User: The target is a nitroreductase family deazaflavin-dependent oxidoreductase from Actinomycetes.

Target sequence: MSFHKIPNGTRGGRPMPSNPLTHLMMRGMQRLHRWQGDRFQGMDLLYLTTIGAQSGQERHVTISRVADGDGWLVAASYAGAVKNPAWYNNVAAHPDRVWVEFGGEKFRVNVEQLEGEARERAWQKMGTAVPRYFGYEQKTDRTIPVLRLTRATQ

Starting nanobody, numbered sequentially rather than by an antibody scheme: EVQLVESGGGVVQPGGSLRLSCAASGFTFSLYFMYWYRQAAGIERELIASITPGGLTAYVDSVKGRFTISRDNSENTMYLQMNSLRAEDTGLYYCASAEPDPGGLNEGGALYWGQGTLVTVSS

Folding the sequences together gives this model.
């Protein structure tokens, strides 16, 4: 299934370079946050595994989720940066190879990129749950990608 | 309005110790990731230690066991205790911070930077 990649913007913040130390720190946080019900500062969490667009290696990111029926909403906010985060580029390159760890279980997810009115409704729901999203939208001309993740049956 | 001000740098002999401080203002300190970077002459700025809002730490191998990052959320201050200093530890030490990003907590967006404090280990 082809995946339409949303382009980078021309206005926005400059992101922190990728660093192995921050990935190590986040793995530690994942362990600690299980005792807190996979929450951090009022955000509900998912632990996402993607396939590196260039490397082909598994990559891990911790992201906020918002429940939406039988699935979850996530956004590639990158704190309002001008460019898309690496995990979004990985999903765009390998949209059928995305896994989520949730509730101690790891499973593959179907990825739907929301567009038009569906995207706008999801964005409002997400920003109501996690107000920081609305601030990031103001920092960039990039259309922040919004994805709906649902558990894959196989 | 975010401000990070480092202090505590100086000249020490090999094997000596220094404690760096980073005073923070303009944001809710207890909610932010905090970092120490260092930059030796002619080399790219490198991340050497990190600490989460909740106090979880991580270090690069070259400083592990010698350096201790810590934070005091009541004083809005982060620290770097540097022991067993070596000539290769010489450089500018920068405090940095990032707000947790719901779209990628380990892929933080913008960093805020201090001005740096100089550490010289004479050999």
């Amino acid at each position: 299934m082809s995946f339409h990649k949303i382009p980078n913007g021309t206005r926005g913040g400059r992101p922190m370079p990728s660093n192995p130390l921050t990935h190590l720190m986040m793995r530690g946080m994942q362990r600690l946050h299980r005792w807190q019900g996979d929450r951090f500062q009022g955000m509900d969490l998912l632990y996402l595994t993607t396939i590196g667009a260039q490397s082909g290696q598994e990559r891990h990111v911790t992201i906020s989720r918002v429940a939406d029926g039988d699935g979850w909403l996530v956004a590639a906010s990158y704190a309002g940066a001008v460019k898309n985060p690496a995990w979004y580029n990985n999903v765009a390159a390998h949209p059928d190879r995305v896994w989520v760890e949730f509730g101690g279980e790891k499973f593959r997810v179907n990825v739907e990129q929301l567009e038009g009115e569906a995207r706008e409704r999801a964005w409002q729901k997400m920003g109501t749950a996690v107000p920081r999203y609305f601030g990031y939208e103001q920092k960039t001309d990039r259309t922040i990608p919004v994805l709906r993740l649902t558990r894959a049956t196989q | 309005e975010v401000q990070l001000v480092e202090s505590g740098g100086g000249v020490v002999q090999p094997g000596g110790s220094l404690r760096l401080s980073c005073a923070a203002s303009g944001f809710t300190f207890s909610l932010y990731f905090m970092y120490w970077y260092r930059q030796a002459a002619g080399i790219e700025r490198e991340l050497i230690a990190s600490i989460t809002p909740g106090g979880l730490t991580a270090y690069v191998d070259s400083v592990k066991g010698r350096f201790t990052i810590s934070r005091d959320n009541s004083e809005n201050t982060m620290y770097l205790q540097m022991n067993s200093l070596r000539a290769e530890d010489t450089g500018l030490y920068y405090c940095a911070s990032a707000e947790p990003d719901p779209g990628g907590l380990n892929e933080g967006g913008a960093l805020y930077w201090g001005q740096g404090t100089l550490v010289t280990v004479s050999s």

Every structure and outcome here is a computed prediction, not a measurement.

Say we engineer F33L+Y35G+L56I into the binder. F33 rests on target M25, M26 and M29, Y35 on target M16, and L56 on target G28 and M29. Gain, loss, or no real change in binding?

Reply: A predicted loss. The candidate has no reliable pose, so contacts cannot explain it, though removing two aromatic rings may strip packing from the target's methionines. The starting design remains the template, the best so far.

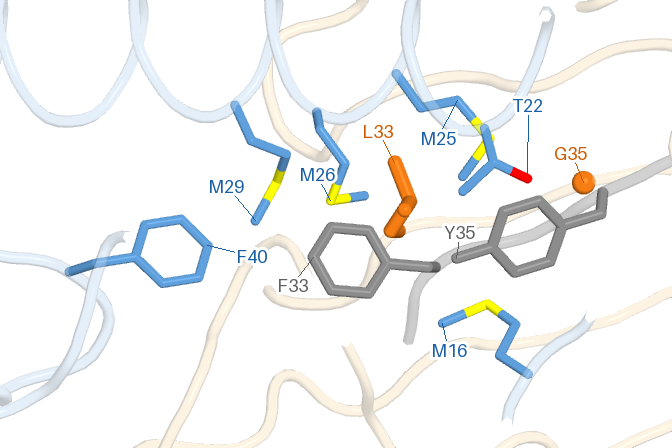
F33L and Y35G near target M16, M25, M26 and M29, with old side chains gray, new ones orange and target residues blue. Only one of the repeated predictions is pictured each time, with dashes for its possible hydrogen bonds; the text follows the consensus of the predictions, so the two can differ.

User: How should P102K+G109Y rank against the template? P102 sits among target M43, V130, R132, Y133 and Y136 and hydrogen-bonds backbone to backbone with target S64, as G109 does with target M16.

Reply: Far below it in predicted binding, with no dependable pose. Lysine may put a charge in a largely hydrophobic pocket, and tyrosine may distort the loop.

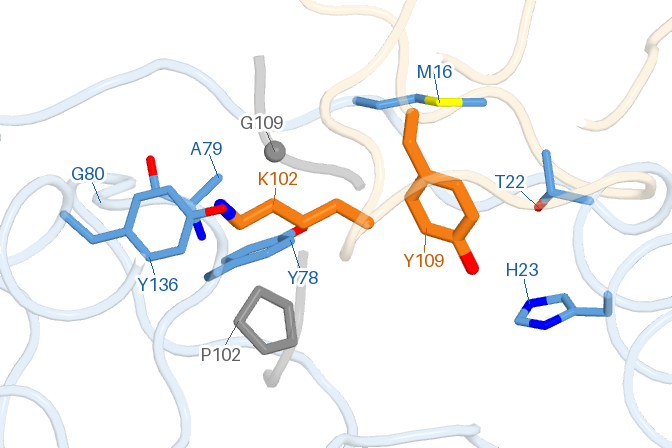
P102K and G109Y, overlaid on the template's pose, near target M16, T22, Y78 and Y136.

User: Does T52G+P100V+A110Y improve complementarity? T52 contacts target M25 and M29, P100 meets target F40 and R132, and A110 grazes target R14 and A79.

Reply: No, predicted binding is about unchanged, so the template stays. Y110 spreads over target G13, R14, P15, A79, Y136 and K139, and V100 adds a backbone hydrogen bond to target Y136, but G52 only brushes target M25. Gains and losses may cancel.

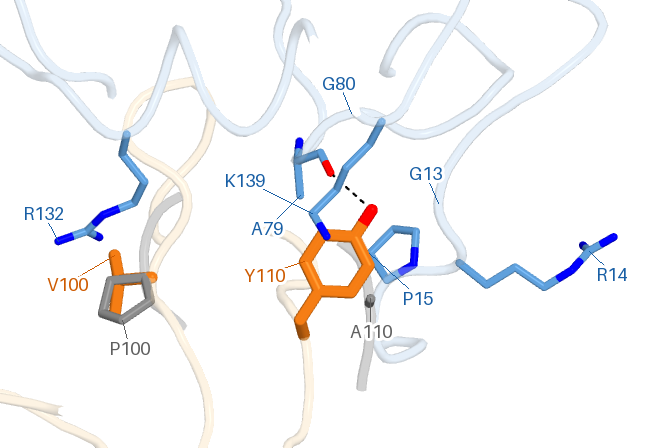
A110Y and P100V near target G13, R14, P15, A79 and R132.

User: Say we introduce L31N+T52S+G54V. L31 contacts target Q41, T52 lies against target M25 and M29, and G54 has no stable partner. Gain, loss, or no real change?

Reply: A large predicted gain, making this the template. N31 and S52 keep the old contacts, while V54 reaches target M29 and L32. Covering that hydrophobic helix surface plausibly helps, as may the slimmer serine, but no substitution is isolated.

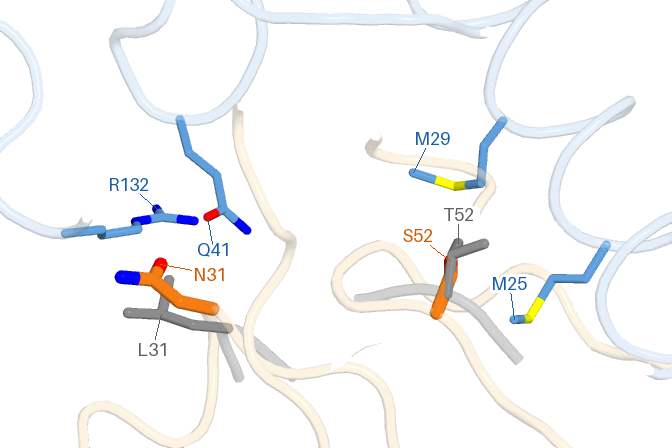
T52S and L31N near target M25, M29 and Q41.

User: Where does S30I+E107D+L111M rank? S30 skims target Q41, E107 leans on target V61 and W87, and L111 on target M16.

Reply: Below the template, by prediction. I30 finds no steady contact, M111 keeps its partner, and the shorter D107 shifts to target Y78. Hydrogen bonds from binder G109 to target M16 and binder Y112 to target K139 disappear, suggesting a disturbed CDR3 loop.

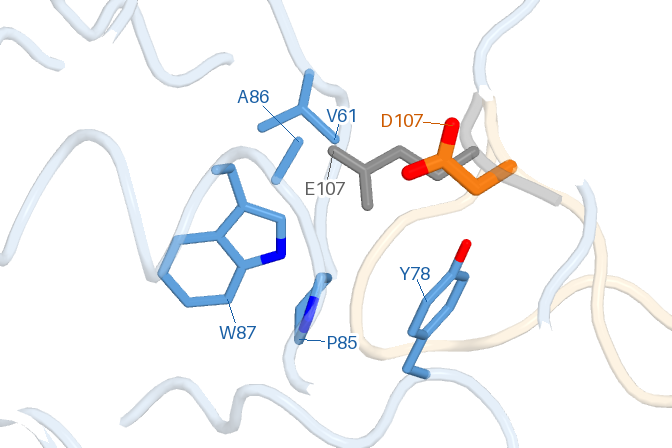
E107D near target V61, Y78 and W87.

User: Does D101Q+G103M+G104I improve the fit? D101 hydrogen-bonds to target S77, Y78 and A79, the G103 backbone to target S77 and W87, and G104 lightly touches target V61, T62 and I63.

Reply: No, predicted binding worsens greatly, and no trustworthy pose emerges. The two glycines probably permit a tight turn with little room for bulky side chains.

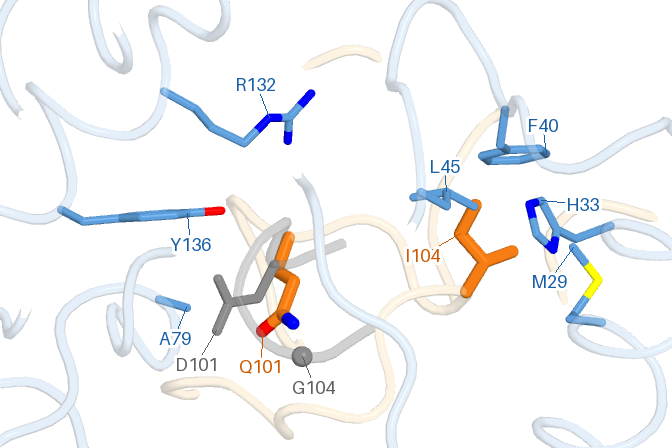
D101Q and G104I near target F40, L45, A79 and Y136.

User: Suppose we make L56F+G103D+E107D. L56 covers target G28 and M29, G103 bonds to target S77 and W87, and E107 contacts target V61 and W87. Gain, loss, or neither?

Reply: A large predicted loss. F56 keeps its partners, but D103 trades its hydrogen bonds for contact with target I63, and D107 moves to target Y78. Binder P102 also loses its bond to target S64, and binder E99 its salt bridge to target R132. A side chain at 103 may unseat the loop.

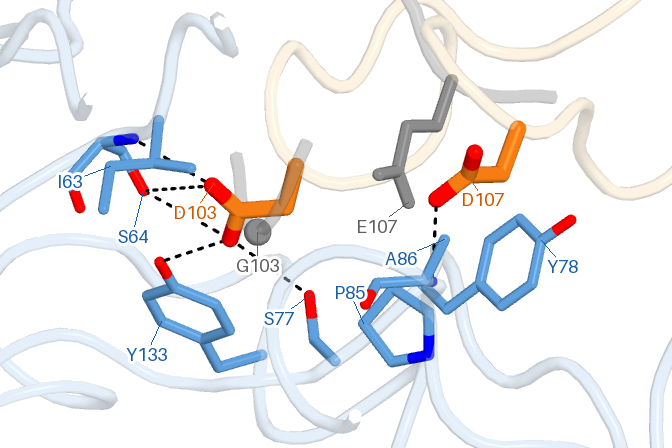
G103D and E107D near target I63, S64, S77 and Y78.

User: How does D101T alone rank? The aspartate hydrogen-bonds to target S77 and the backbone of target Y78 and A79.

Reply: About level in predicted binding, and the template keeps D101. T101 merely grazes target A79 and Y136. The contacts do not explain why losing those bonds costs so little.

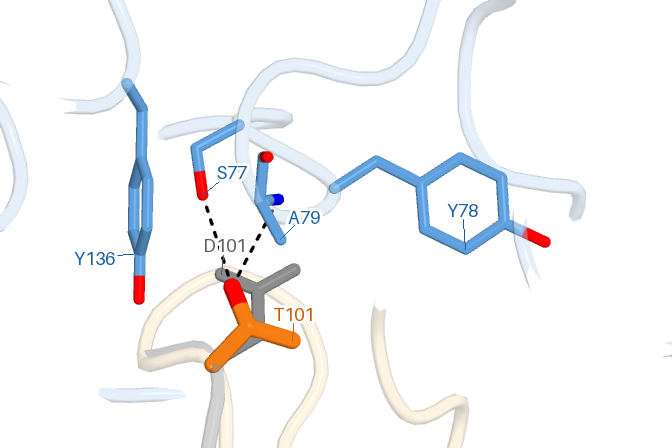
D101T near target S77, Y78, A79 and Y136.

User: Does F33Y+V54L+L56W improve complementarity? F33 contacts target M25, M26 and M29, V54 target M29 and L32, and L56 target G28 and M29.

Reply: No, modelled binding is far worse. L54 retains its partners, but Y33 and W56 both lose target M29, with W56 reaching target L32 instead. Three enlarged neighbors may crowd each other against the helix.

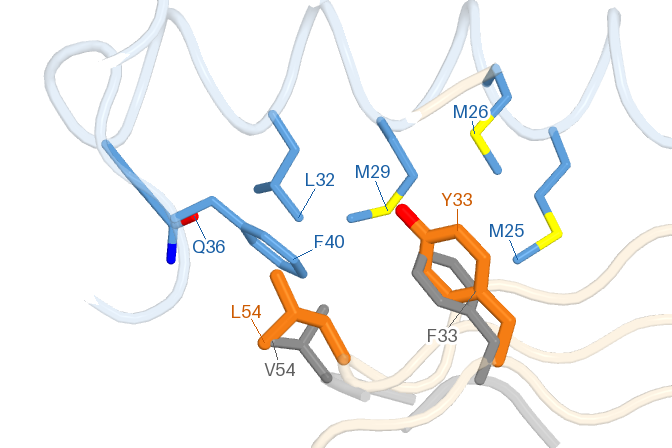
F33Y and V54L near target M25, M26, M29 and L32.

User: Say we make only L56S, replacing the leucine over target G28 and M29. Gain, loss, or no real change?

Reply: A large predicted loss. S56 still touches target M29 but no longer target G28. Glycine leaves a hollow on a helix, which leucine can presumably fill and a small polar serine cannot.

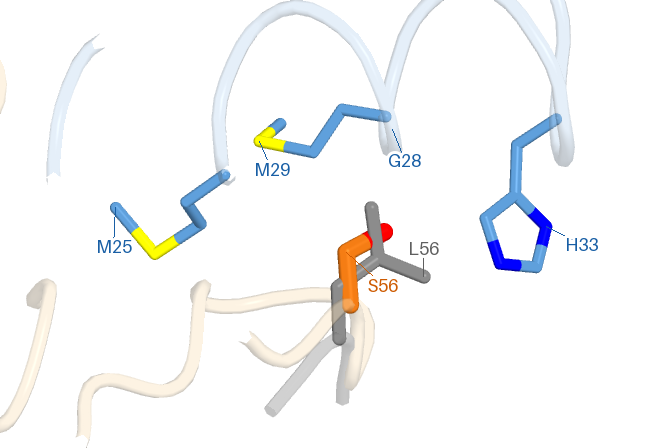
L56S near target M25, G28 and M29.

User: How should F33L+P100L+G109L rank? F33 sits on target M25, M26 and M29, P100 meets target F40 and R132, and G109 bonds to the backbone of target M16.

Reply: Below the template in the prediction. L100 preserves its contacts, but L33 and binder V54 lose target M29, and L109 forfeits the backbone bond. Thinner helix packing, the missing bond, or both could be responsible.

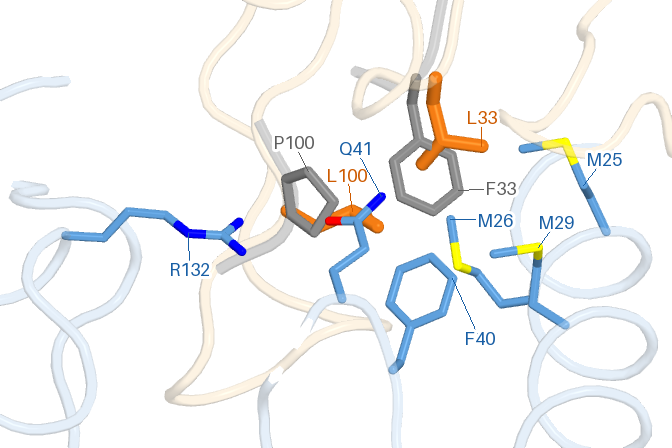
P100L and F33L near target M25, M29, F40 and R132.

User: Does F33V+P53F+D101V improve the interface? F33 touches those same three methionines, P53 lies against target F40 in the starting design, and D101 bonds to target S77, Y78 and A79.

Reply: No, expected binding falls sharply, with no reliable pose to inspect. Since position 101 tolerates threonine, which resembles valine in shape, suspicion leans toward the lost ring at 33 or the added bulk at 53.

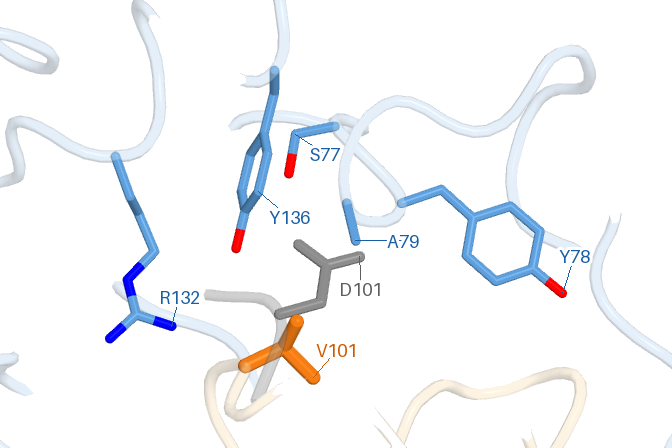
D101V near target S77, Y78 and A79.

User: Suppose we introduce P102M+G103V. P102 occupies the pocket of target M43, V130, R132, Y133 and Y136, and G103 bonds to target S77 and W87. Gain, loss, or neither?

Reply: A predicted loss. M102 only skims target F40, M43 and S64, and V103 target T62 and I63. Binder E99 swaps its salt bridge from target R132 to K139. The proline-glycine pair likely shapes the turn that fits this pocket.

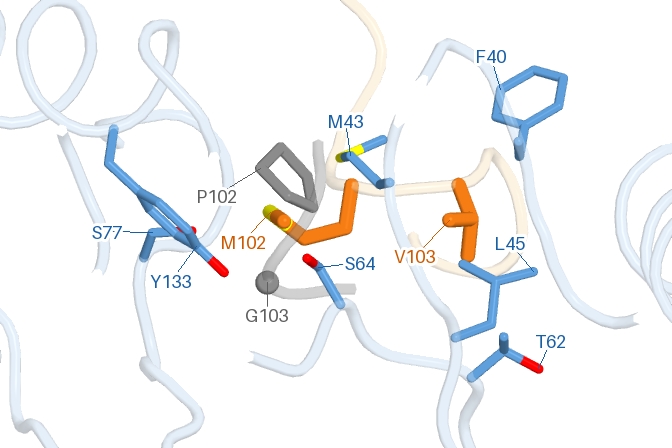
P102M and G103V near target M43, T62, S64 and Y133.

User: Where does N31D+S52G rank? N31 contacts target Q41, and S52 touches target M25 and M29.

Reply: Below the template in computed binding. D31 keeps its contacts, while G52 retains just a glancing touch on target M25. Lost packing is a plausible cause, though the new charge could also matter.

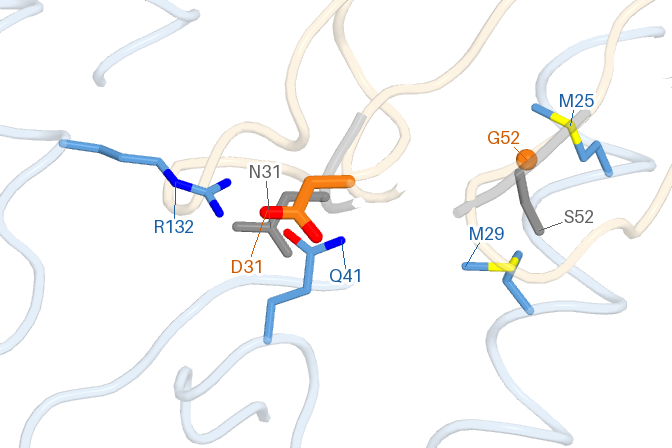
N31D and S52G near target M25, M29 and Q41.

User: Does S52T+P100L improve complementarity? S52 rests on target M25 and M29, while P100 contacts target F40 and bonds through its backbone to target R132.

Reply: No, predicted binding worsens greatly. Both positions keep their partners, L100 adds a bond to target Y136, and the bond to target Q41 passes from binder N31 to S30. These contacts hardly explain the drop. P100L also appears in a milder loss, hinting that threonine's extra methyl fits poorly here.

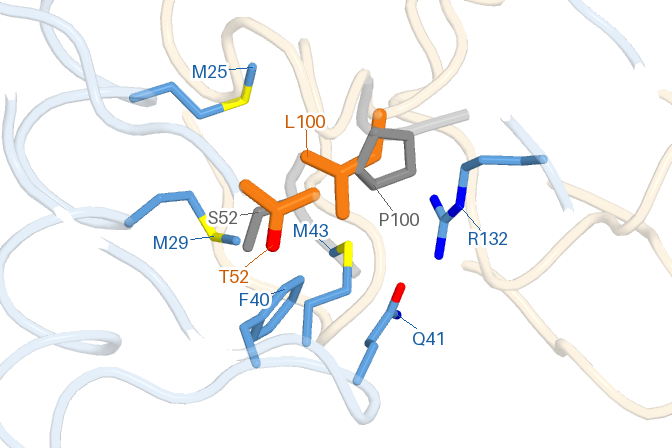
P100L and S52T near target M25, M29, F40 and R132.

User: Say we engineer A58V, where the alanine touches target L21. Gain, loss, or no real change?

Reply: A predicted gain, and this candidate becomes the template. V58 contacts target L21, L24 and M25, and binder L56 now reaches target M25 as binder S50 leaves it. The branched side chain seems to cover the hydrophobic helix face more fully.

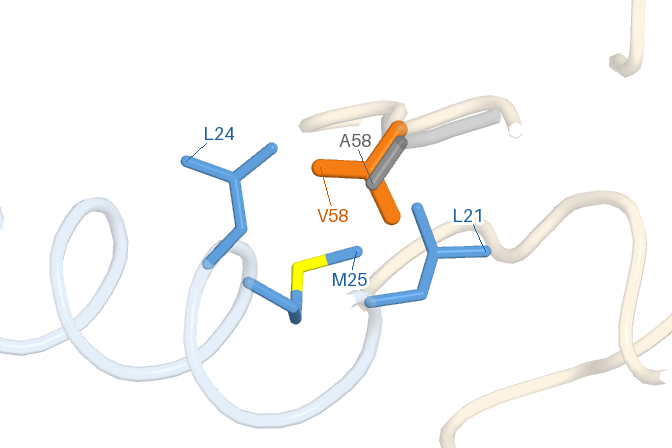
A58V near target L21, L24 and M25.

User: How should N31L+A110V rank? N31 contacts target Q41, and A110 has no consistent partner in this template.

Reply: Above the template in predicted binding, so both substitutions carry forward. L31 keeps the same contacts, and V110 settles against target G13, A79 and A81. Valine may suit these small residues, but it is not tested alone, and tyrosine here earlier adds contacts without a net gain.

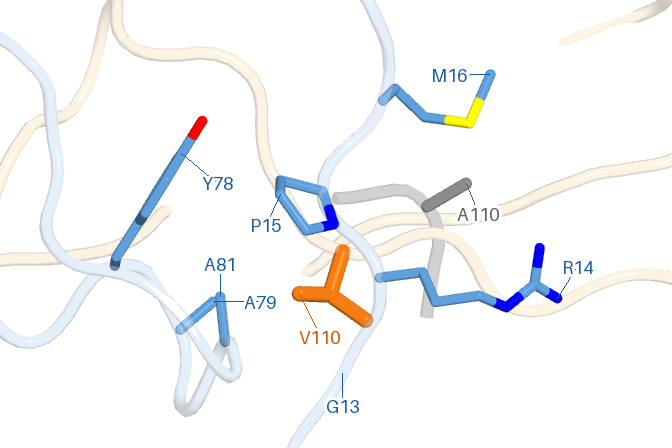
A110V near target G13, A79 and A81.

User: Which design is best overall, and what does this target want from a binder?

Reply: The best carries T52S+G54V+A58V+A110V, with leucine back at 31. It has a confidently modelled interface and is predicted to bind far better than the start.

Its sequence: EVQLVESGGGVVQPGGSLRLSCAASGFTFSLYFMYWYRQAAGIERELIASISPVGLTVYVDSVKGRFTISRDNSENTMYLQMNSLRAEDTGLYYCASAEPDPGGLNEGGVLYWGQGTLVTVSS

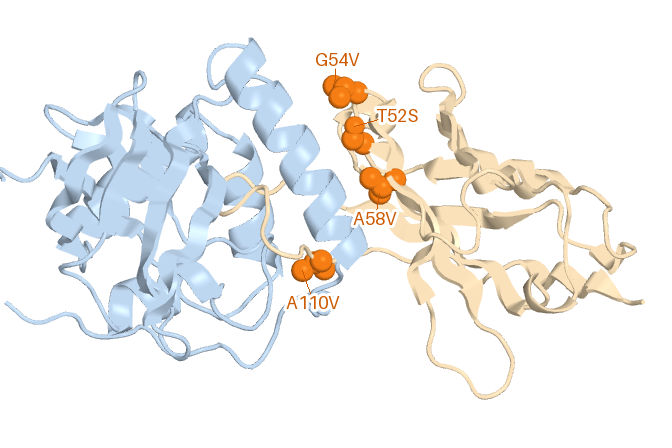
The final complex, with the target pale blue, the binder pale orange and side chains that differ from the start as orange spheres.

The predictions favor closely fitted, mostly hydrophobic cover for the target helix around L21 to M29, supplied by binder F33, S52, V54, L56 and V58. Single substitutions support leucine over serine at 56 and valine over alanine at 58. The other preferences are inferred from combined changes.

In CDR3, they favor P102 in the pocket by target M43 and Y133, and glycines at 103 and 109, whose backbones hydrogen-bond to the target. Binder L105 and N106 hold the target strand around T62, though neither is varied. V110 appears useful, while position 101 accepts aspartate or threonine.

They disfavor side chains on those CDR3 glycines, replacing P102, shrinking F33 or E107, a small polar residue at 56, and enlarging 33, 54 and 56 together.